A nanobody against the sheet face of ribosomal protein bS6

A tryptophan stands on the beta sheet of bacterial bS6, a protein of the small ribosomal subunit, offering a broad aromatic surface between hydrophobic and charged neighbors. This face is the target of our nanobody. All structures here are predictions, and every verdict on binding is computed from the modelled interface, not measured.

The target sequence is: MRKYELMLILNPELGDAGAATLLAEVKTELEAVGTKIDKEDIWGVKDLAYKINNSKTGYYVLFNLSLEKGDFFAVTNHFNLKKDIWRNMFVRLED

The starting nanobody is: DVQLQASGGGSVQAGGSLRLSCVASQNINRFEFMGWYRQVPGSQRERVALIGKTDAKYAGSVEGRFTISRDNAKNSIYLQMNNLKPEDSAVYYCRAIGDGAYWGQGTQVTVSS

A model of the two together, with the target as the first chain:
Amino acid sequence: MRKYELMLILNPELGDAGAATLLAEVKTELEAVGTKIDKEDIWGVKDLAYKINNSKTGYYVLFNLSLEKGDFFAVTNHFNLKKDIWRNMFVRLED
Amino acid sequence: DVQLQASGGGSVQAGGSLRLSCVASQNINRFEFMGWYRQVPGSQRERVALIGKTDAKYAGSVEGRFTISRDNAKNSIYLQMNNLKPEDSAVYYCRAIGDGAYWGQGTQVTVSS
């Protein structure tokens, strides 16, 4: 079982309710490729290091994930197409 | 190419304090987050503390006892660890997350009762 961290930066104008809706979609897509969601850390609206879409803030969420087989290539492609997911980054926790 | 150099680990009695330092080879303003993770042998690395530009978040087990901070002029972050417990014993790793993700080498923290 491989362990990963997923960092998401969402459009901060979604607010908590809009972010929750988008995160439900994210979790469904992760589970569809065999991902176990071990932890969800919602940080909420925080300052960005650099502006994204002319915004100084983003809505931050971190996940701890487990995956037995496969990779996140297809899921990453889907997340890249979602206009309100401004950044997504999967990082292996064990190396 | 980003290099992270962690230091400040050591041995301490329960209730004691330690301060970890992590120096980056690059301007830390380029990273969305920096932070500290820890690993006990046989376990996976766990997130202990993260710091963005101005805000920090902690694991529940260390909240109130640990403080993460950053010094942009020194390209460094720090972890002040107070009221240490034996369960805090681990190898502590510095991490930077931006357009990529980077790890420092670990520094051992050992807390004895």
């Amino acid at each position: 079982m491989r362990k990963y961290e997923l960092m998401l930066i969402l459009n901060p104008e979604l607010g908590d309710a809009g972010a929750a809706t988008l995160l439900a979609e994210v979790k469904t897509e992760l589970e569809a490729v065999g991902t176990k969601i071990d932890k969800e850390d919602i940080w909420g609206v925080k300052d960005l290091a650099y502006k994204i879409n002319n915004s100084k803030t983003g809505y931050y969420v971190l996940f701890n994930l487990s995956l037995e087989k496969g990779d996140f290539f297809a899921v990453t492609n889907h997340f890249n197409l979602k206009k309100d997911i401004w950044r997504n980054m999967f990082v292996r926790l064990e190396d | 190419d980003v290099q992270l150099q962690a230091s400040g680990g050591g041995s301490v009695q329960a209730g004691g304090s330690l301060r970890l330092s992590c120096v980056a080879s690059q301007n830390i303003n380029r990273f969305e987050f920096m932070g500290w993770y820890r690993q006990v042998p046989g376990s996976q690395r766990e997130r202990v503390a993260l710091i963005g530009k101005t805000d920090a978040k902690y694991a529940g087990s260390v909240e109130g006892r640990f403080t993460i901070s950053r010094d942009n002029a020194k390209n460094s972050i720090y972890l002040q660890m107070n009221n240490l417990k034996p369960e805090d014993s681990a190898v502590y790793y510095c991490r930077a997350i931006g357009d990529g993700a980077y790890w420092g080498q670990g520094t051992q923290v050992t807390v004895s009762s």

Numbering runs sequentially along each chain, without an antibody scheme. The tryptophan is target W43. Each step mutates the incumbent, the best design so far. Mutated residues always belong to the nanobody, and the partners they touch belong to the target.

We begin with R30I in CDR1 and R95K, G98K and A101V in CDR3. R30 rests against target Y50, R95 forms a salt bridge with E5, G98 grazes M89, and both R95 and A101 contact V91. The variant ranks worse. It has no reliable docked structure, so the cause cannot be traced.

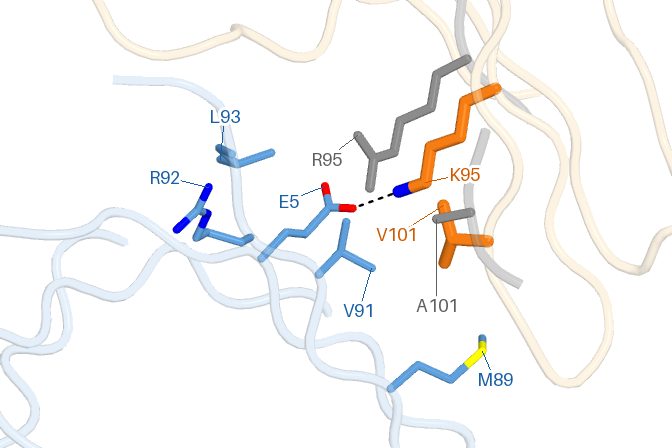
R95K and A101V near target E5, M89 and V91, with old side chains gray, new ones orange and target residues blue. Only one of the repeated predictions is pictured each time, with dashes for its possible hydrogen bonds; the text follows the consensus of the predictions, so the two can differ.

F33W enlarges a CDR1 ring that lies against target M7, W43 and Y60. Predicted affinity decreases, and the complex is no longer modelled with confidence. The indole may be too bulky for this space.

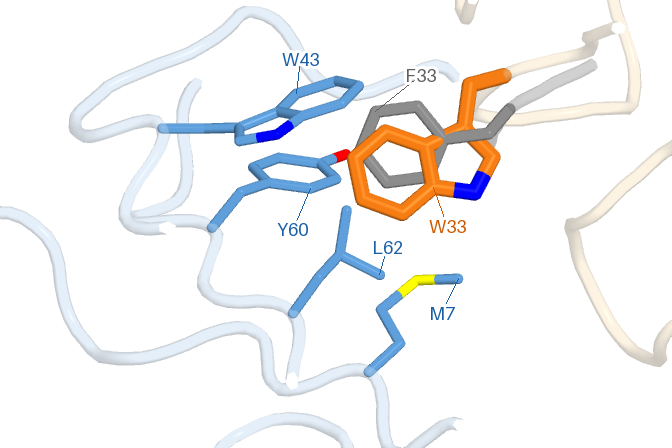
F33W among target M7, W43, Y60 and L62.

Next come N29Y, T54H, I97W and D99W. N29 and D99 are marginal contacts, T54 in CDR2 hydrogen bonds to target D47, and I97 touches M7 and M89. The set is predicted to be tolerated, without gain, so the starting design stays. Y29 reaches target Y50, H54 keeps the hydrogen bond, W97 spreads over E5, L6, M7, L62 and M89, and W99 finds no steady partner. More contact is evidently not enough.

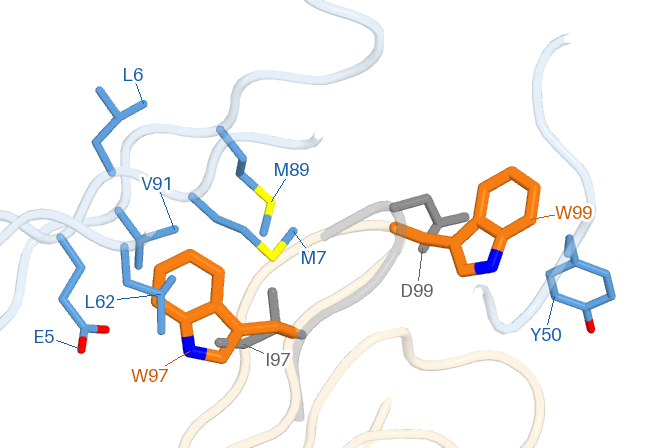
I97W and D99W with target E5, M7, Y50, L62 and M89.

E32H replaces a CDR1 glutamate that touches target I9 and A49 and hydrogen bonds to Y60 and the A49 backbone. This is expected to be a stronger binder and becomes the incumbent. H32 keeps the backbone bond, gains one to target Y50, and nestles among I9, L48, A49, Y50 and Y60. A polar ring probably suits this largely hydrophobic corner better than a carboxylate. Nanobody R45 also gains a backbone hydrogen bond with target L93.

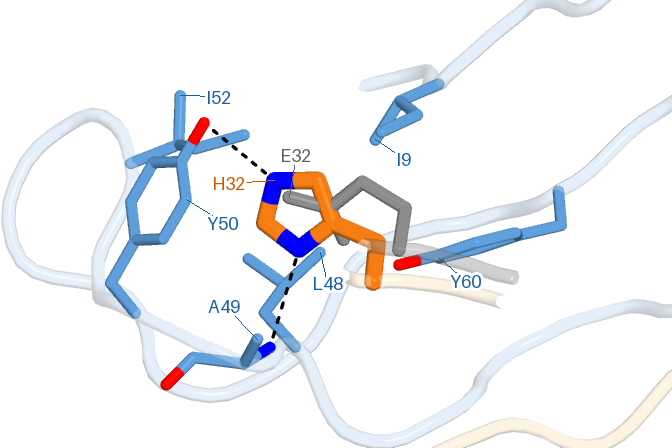
E32H beside target I9, L48, A49, Y50 and Y60.

The next step combines H32L, F33T, L50Y and D99E. H32 and F33 hold the hydrophobic contacts just described, nanobody L50 leans on target W43, and D99 now hydrogen bonds to target Y50. Predicted affinity decreases sharply. No credible complex emerges, and any of the four could be responsible.

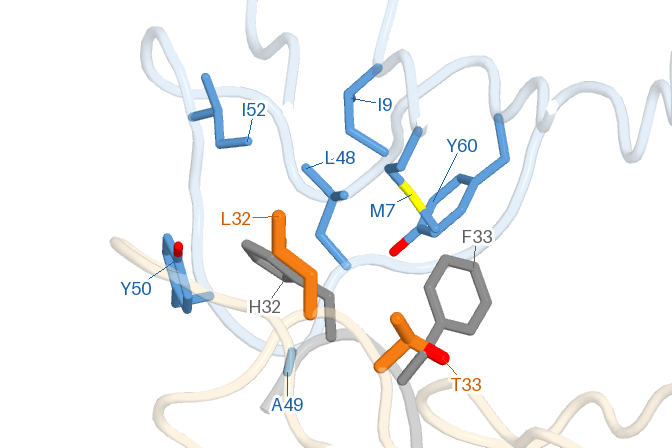
H32L and F33T near target M7, I9, Y50 and Y60.

N29F, H32F and G98D alter the histidine in its corner and two residues that only brush the target. The variant ranks about the same and is not kept. F32 contacts target I9, L48, Y50 and I52 without the hydrogen bonds, while nanobody D99 gains a salt bridge to R87. These changes may offset one another.

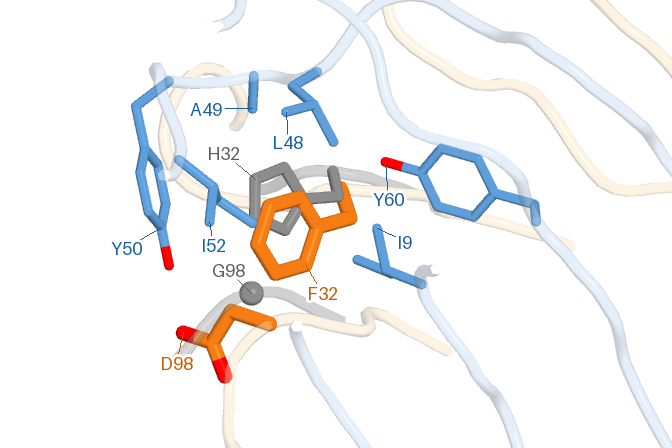
H32F and G98D with target I9, L48, Y50 and I52.

D55Y removes a CDR2 salt bridge to target K46. It is computed to be neutral, leaving the incumbent in place. The tyrosine lies against W43 and K46, perhaps making up for the lost charge pair.

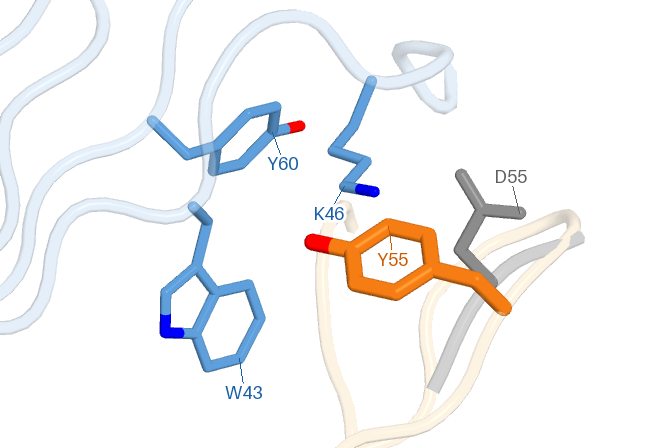
D55Y beside target W43 and K46.

L50I, D55E, R95S and I97V then alter the respective contacts with target W43, K46, E5 and V91, and M7 and M89. Together they are predicted to be severely damaging. Three substitutions look conservative, but without a dependable structure we cannot pin the loss on the fourth.

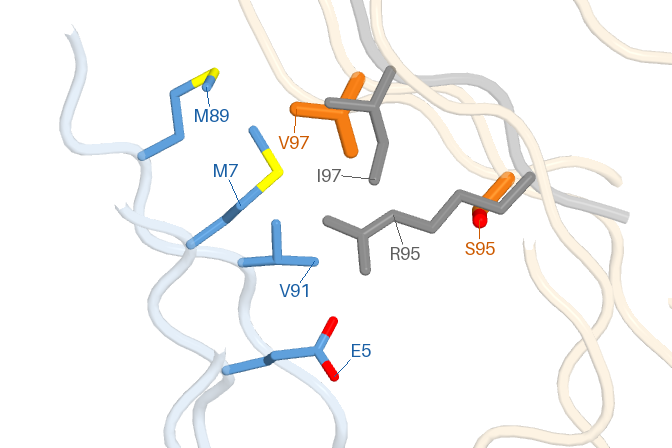
I97V and R95S near target E5, M7, M89 and V91.

F33I, R95H and I97L revisit the ring beside target W43, the salt bridge to E5, and the contact with M7 and M89. Predicted affinity is essentially unchanged, and the incumbent stands. I33 retains M7 and Y60, L97 retains M7, and H95 hardly reaches E5 or V91. In this combination, neither the ring nor that salt bridge seems essential.

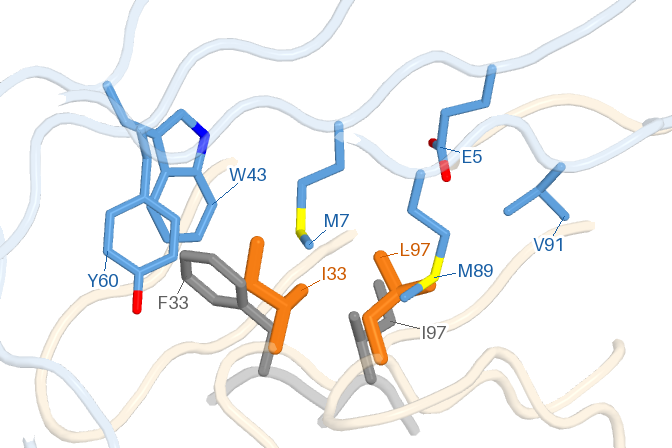
F33I and I97L with target M7, W43, Y60 and M89.

F33N, T54Y, D99S and G100R change the same ring, the residues hydrogen bonded to target D47 and Y50, and a glycine skimming M89. The variant ranks far worse and cannot be docked convincingly. A polar amide in the hydrophobic site at 33 is one suspect.

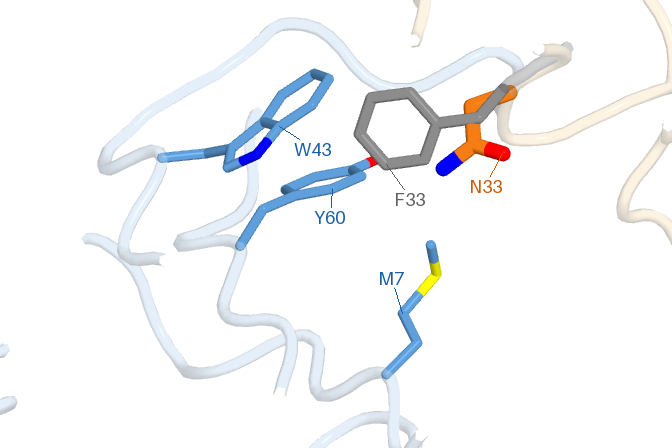
F33N, laid onto the earlier design's pose, near target M7, W43 and Y60.

L50N, K57L, I97G and G98A follow. L50 and K57 both touch target W43, and K57 also pairs with D41 and the I42 backbone. I97 covers M7 and M89, while G98 contributes little. This is expected to be a weaker binder. Its placement is uncertain, though stripping several contacts at once is a plausible cause.

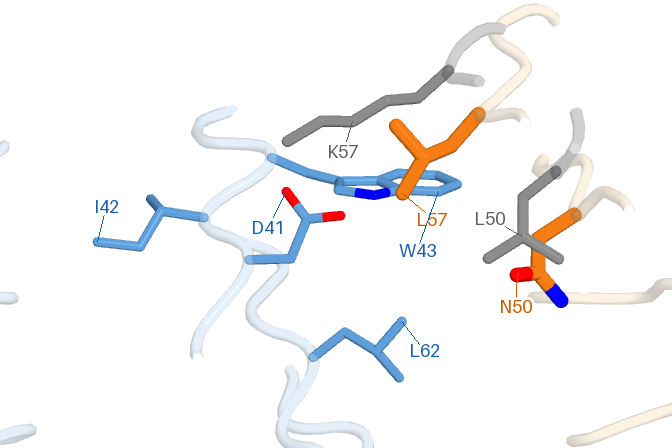
K57L and L50N near target D41, I42 and W43.

K53V, G98A and G100Q replace a CDR2 lysine lying against target D47 and two glycines at the fringe of M89. Predicted affinity increases, and all three enter the incumbent. V53 touches A49 as well as D47, while A98 and Q100 remain peripheral. Valine may fit this loop better, but no variant isolates it.

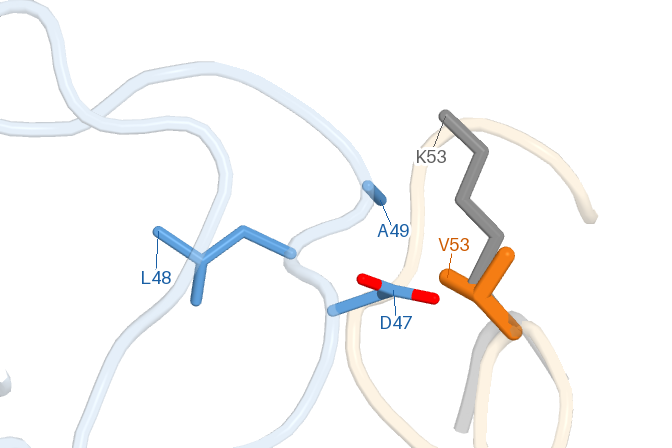
K53V beside target D47, L48 and A49.

F33K, L50Y and D55A change two residues touching target W43 and the partner of K46. The combination is computed to be strongly unfavorable, with no trustworthy complex to inspect. Charge at 33 or crowding at 50 could explain it.

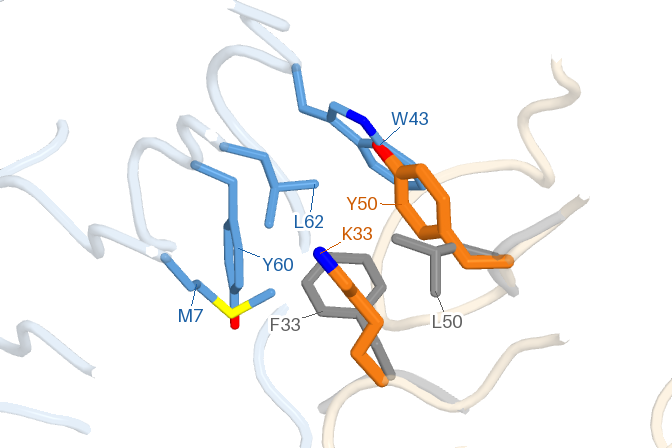
F33K and L50Y, laid onto the earlier design's pose, near target M7, W43 and Y60.

Now take N29S, F33L, I97L and A98Y. N29 grazes target A49, F33 contacts W43 and Y60, I97 contacts M7 and M89, and A98 just reaches Y50 and M89. The variant ranks far better and becomes the incumbent. Y98 lies against target M7, L8, I9 and Y60 and hydrogen bonds to the L8 backbone. L33 keeps the ring's partners, L97 trades M89 for L62, and nanobody R45 gains a salt bridge to target D95. Filling the space at 98 looks like the main gain, although the four mutations share the credit.

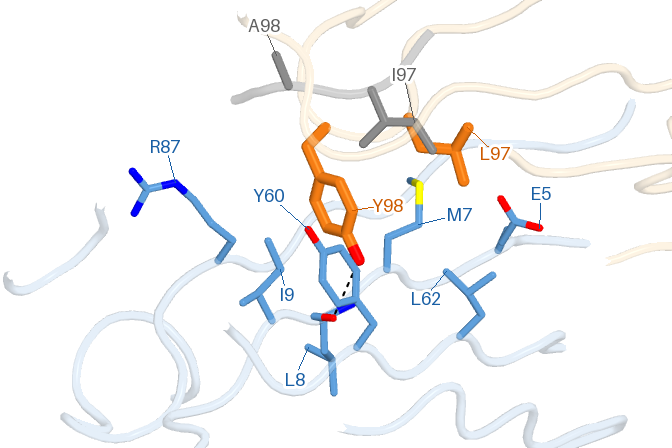
A98Y and I97L with target M7, L8, I9, Y60 and L62.

D55S shortens the side chain paired with target K46 and removes its charge. It is predicted to be tolerated, with no advantage, and is not adopted. The serine scarcely meets W43 or K46, while nanobody T54 recovers a hydrogen bond to D47 lost in the previous step. The salt bridge again looks dispensable.

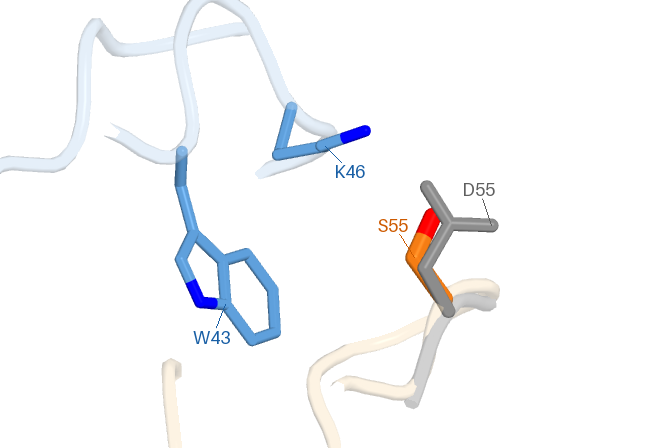
D55S beside target W43 and K46.

H32E, V53F and Y98G restore two starting residues and enlarge the valine. H32 and Y98 share target I9 and Y60, and V53 lines D47, L48 and A49. Predicted affinity falls steeply. E32 lacks the I9 and Y50 contacts, F53 loses L48, and G98 gives up the tyrosine's packing and backbone bond. Nanobody R45 also lets go of target L93 and D95. This supports the value of rings at 32 and 98 without separating their effects.

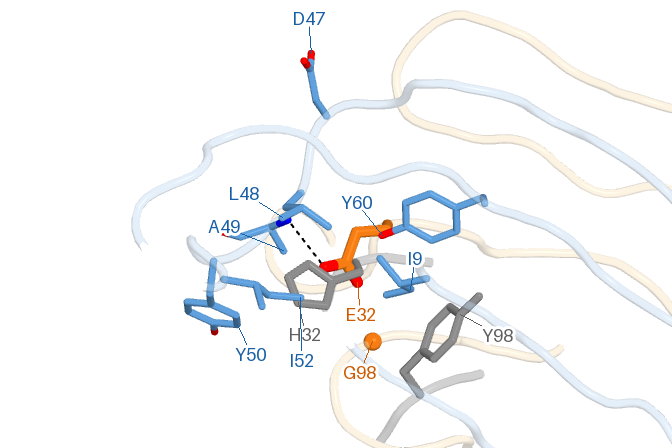
H32E and Y98G near target I9, A49, Y50 and Y60.

D55K reverses the charge facing target K46. This is expected to be a much weaker binder. K55 only skims W43, and nanobody R45, L97 and Y98 each lose a contact. Since tyrosine and serine are tolerated here, repulsion from K46 is a likelier explanation than the missing salt bridge.

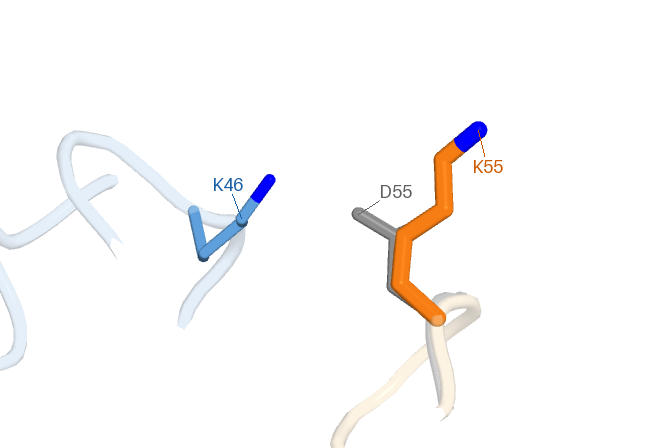
D55K beside target K46.

L97V trims the leucine touching target M7 and L62. The mutation is computed to be highly unfavorable. Valine keeps M7 but exchanges L62 for M89, and neighboring Y98 loses both its M7 contact and its bond to the L8 backbone. The longer side chain probably helps seat the tyrosine.

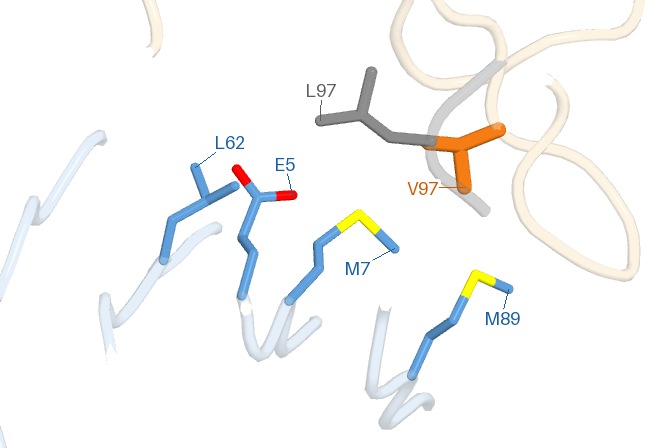
L97V among target E5, M7, L62 and M89.

The best design overall carries N29S, E32H, F33L, K53V, I97L, G98Y and G100Q. It ranks far better than the start and has a confidently predicted interface.

Its sequence is: DVQLQASGGGSVQAGGSLRLSCVASQNISRFHLMGWYRQVPGSQRERVALIGVTDAKYAGSVEGRFTISRDNAKNSIYLQMNNLKPEDSAVYYCRALYDQAYWGQGTQVTVSS

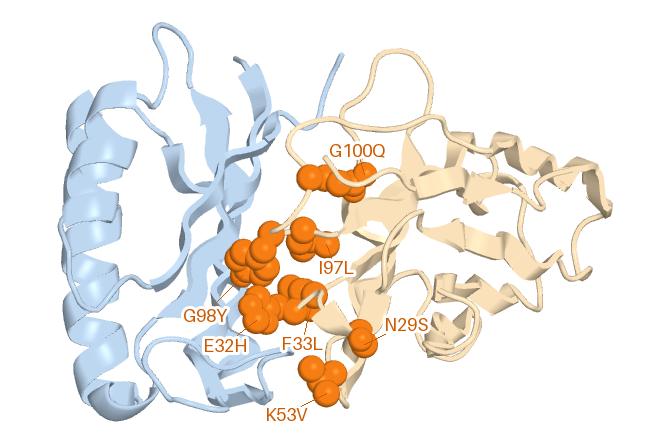
The final complex, with the target pale blue, the nanobody pale orange and side chains that differ from the start as orange spheres.

The predictions favor a binder that covers the target's hydrophobic patch around M7, I9 and Y60. They favor histidine at nanobody position 32, bonded to the target A49 backbone, and tyrosine at 98, bonded to the L8 backbone and supported by leucine at 97. Target W43 is met by medium-sized hydrophobic side chains, leucines at 33 and 50, and valine at 53 fits the D47 to A49 loop.

Around this core, the modelled interface retains nanobody Y37 and R47 against target E5, R47 and K57 against D41, and R45 against L93 and D95, though none is tested alone. Position 55 accepts aspartate, serine or tyrosine. The clearest things to avoid are lysine at 55, valine at 97 and tryptophan at 33. Polar or charged residues at 33 and replacements at 50 also fare poorly in the predictions, but are seen only alongside other mutations.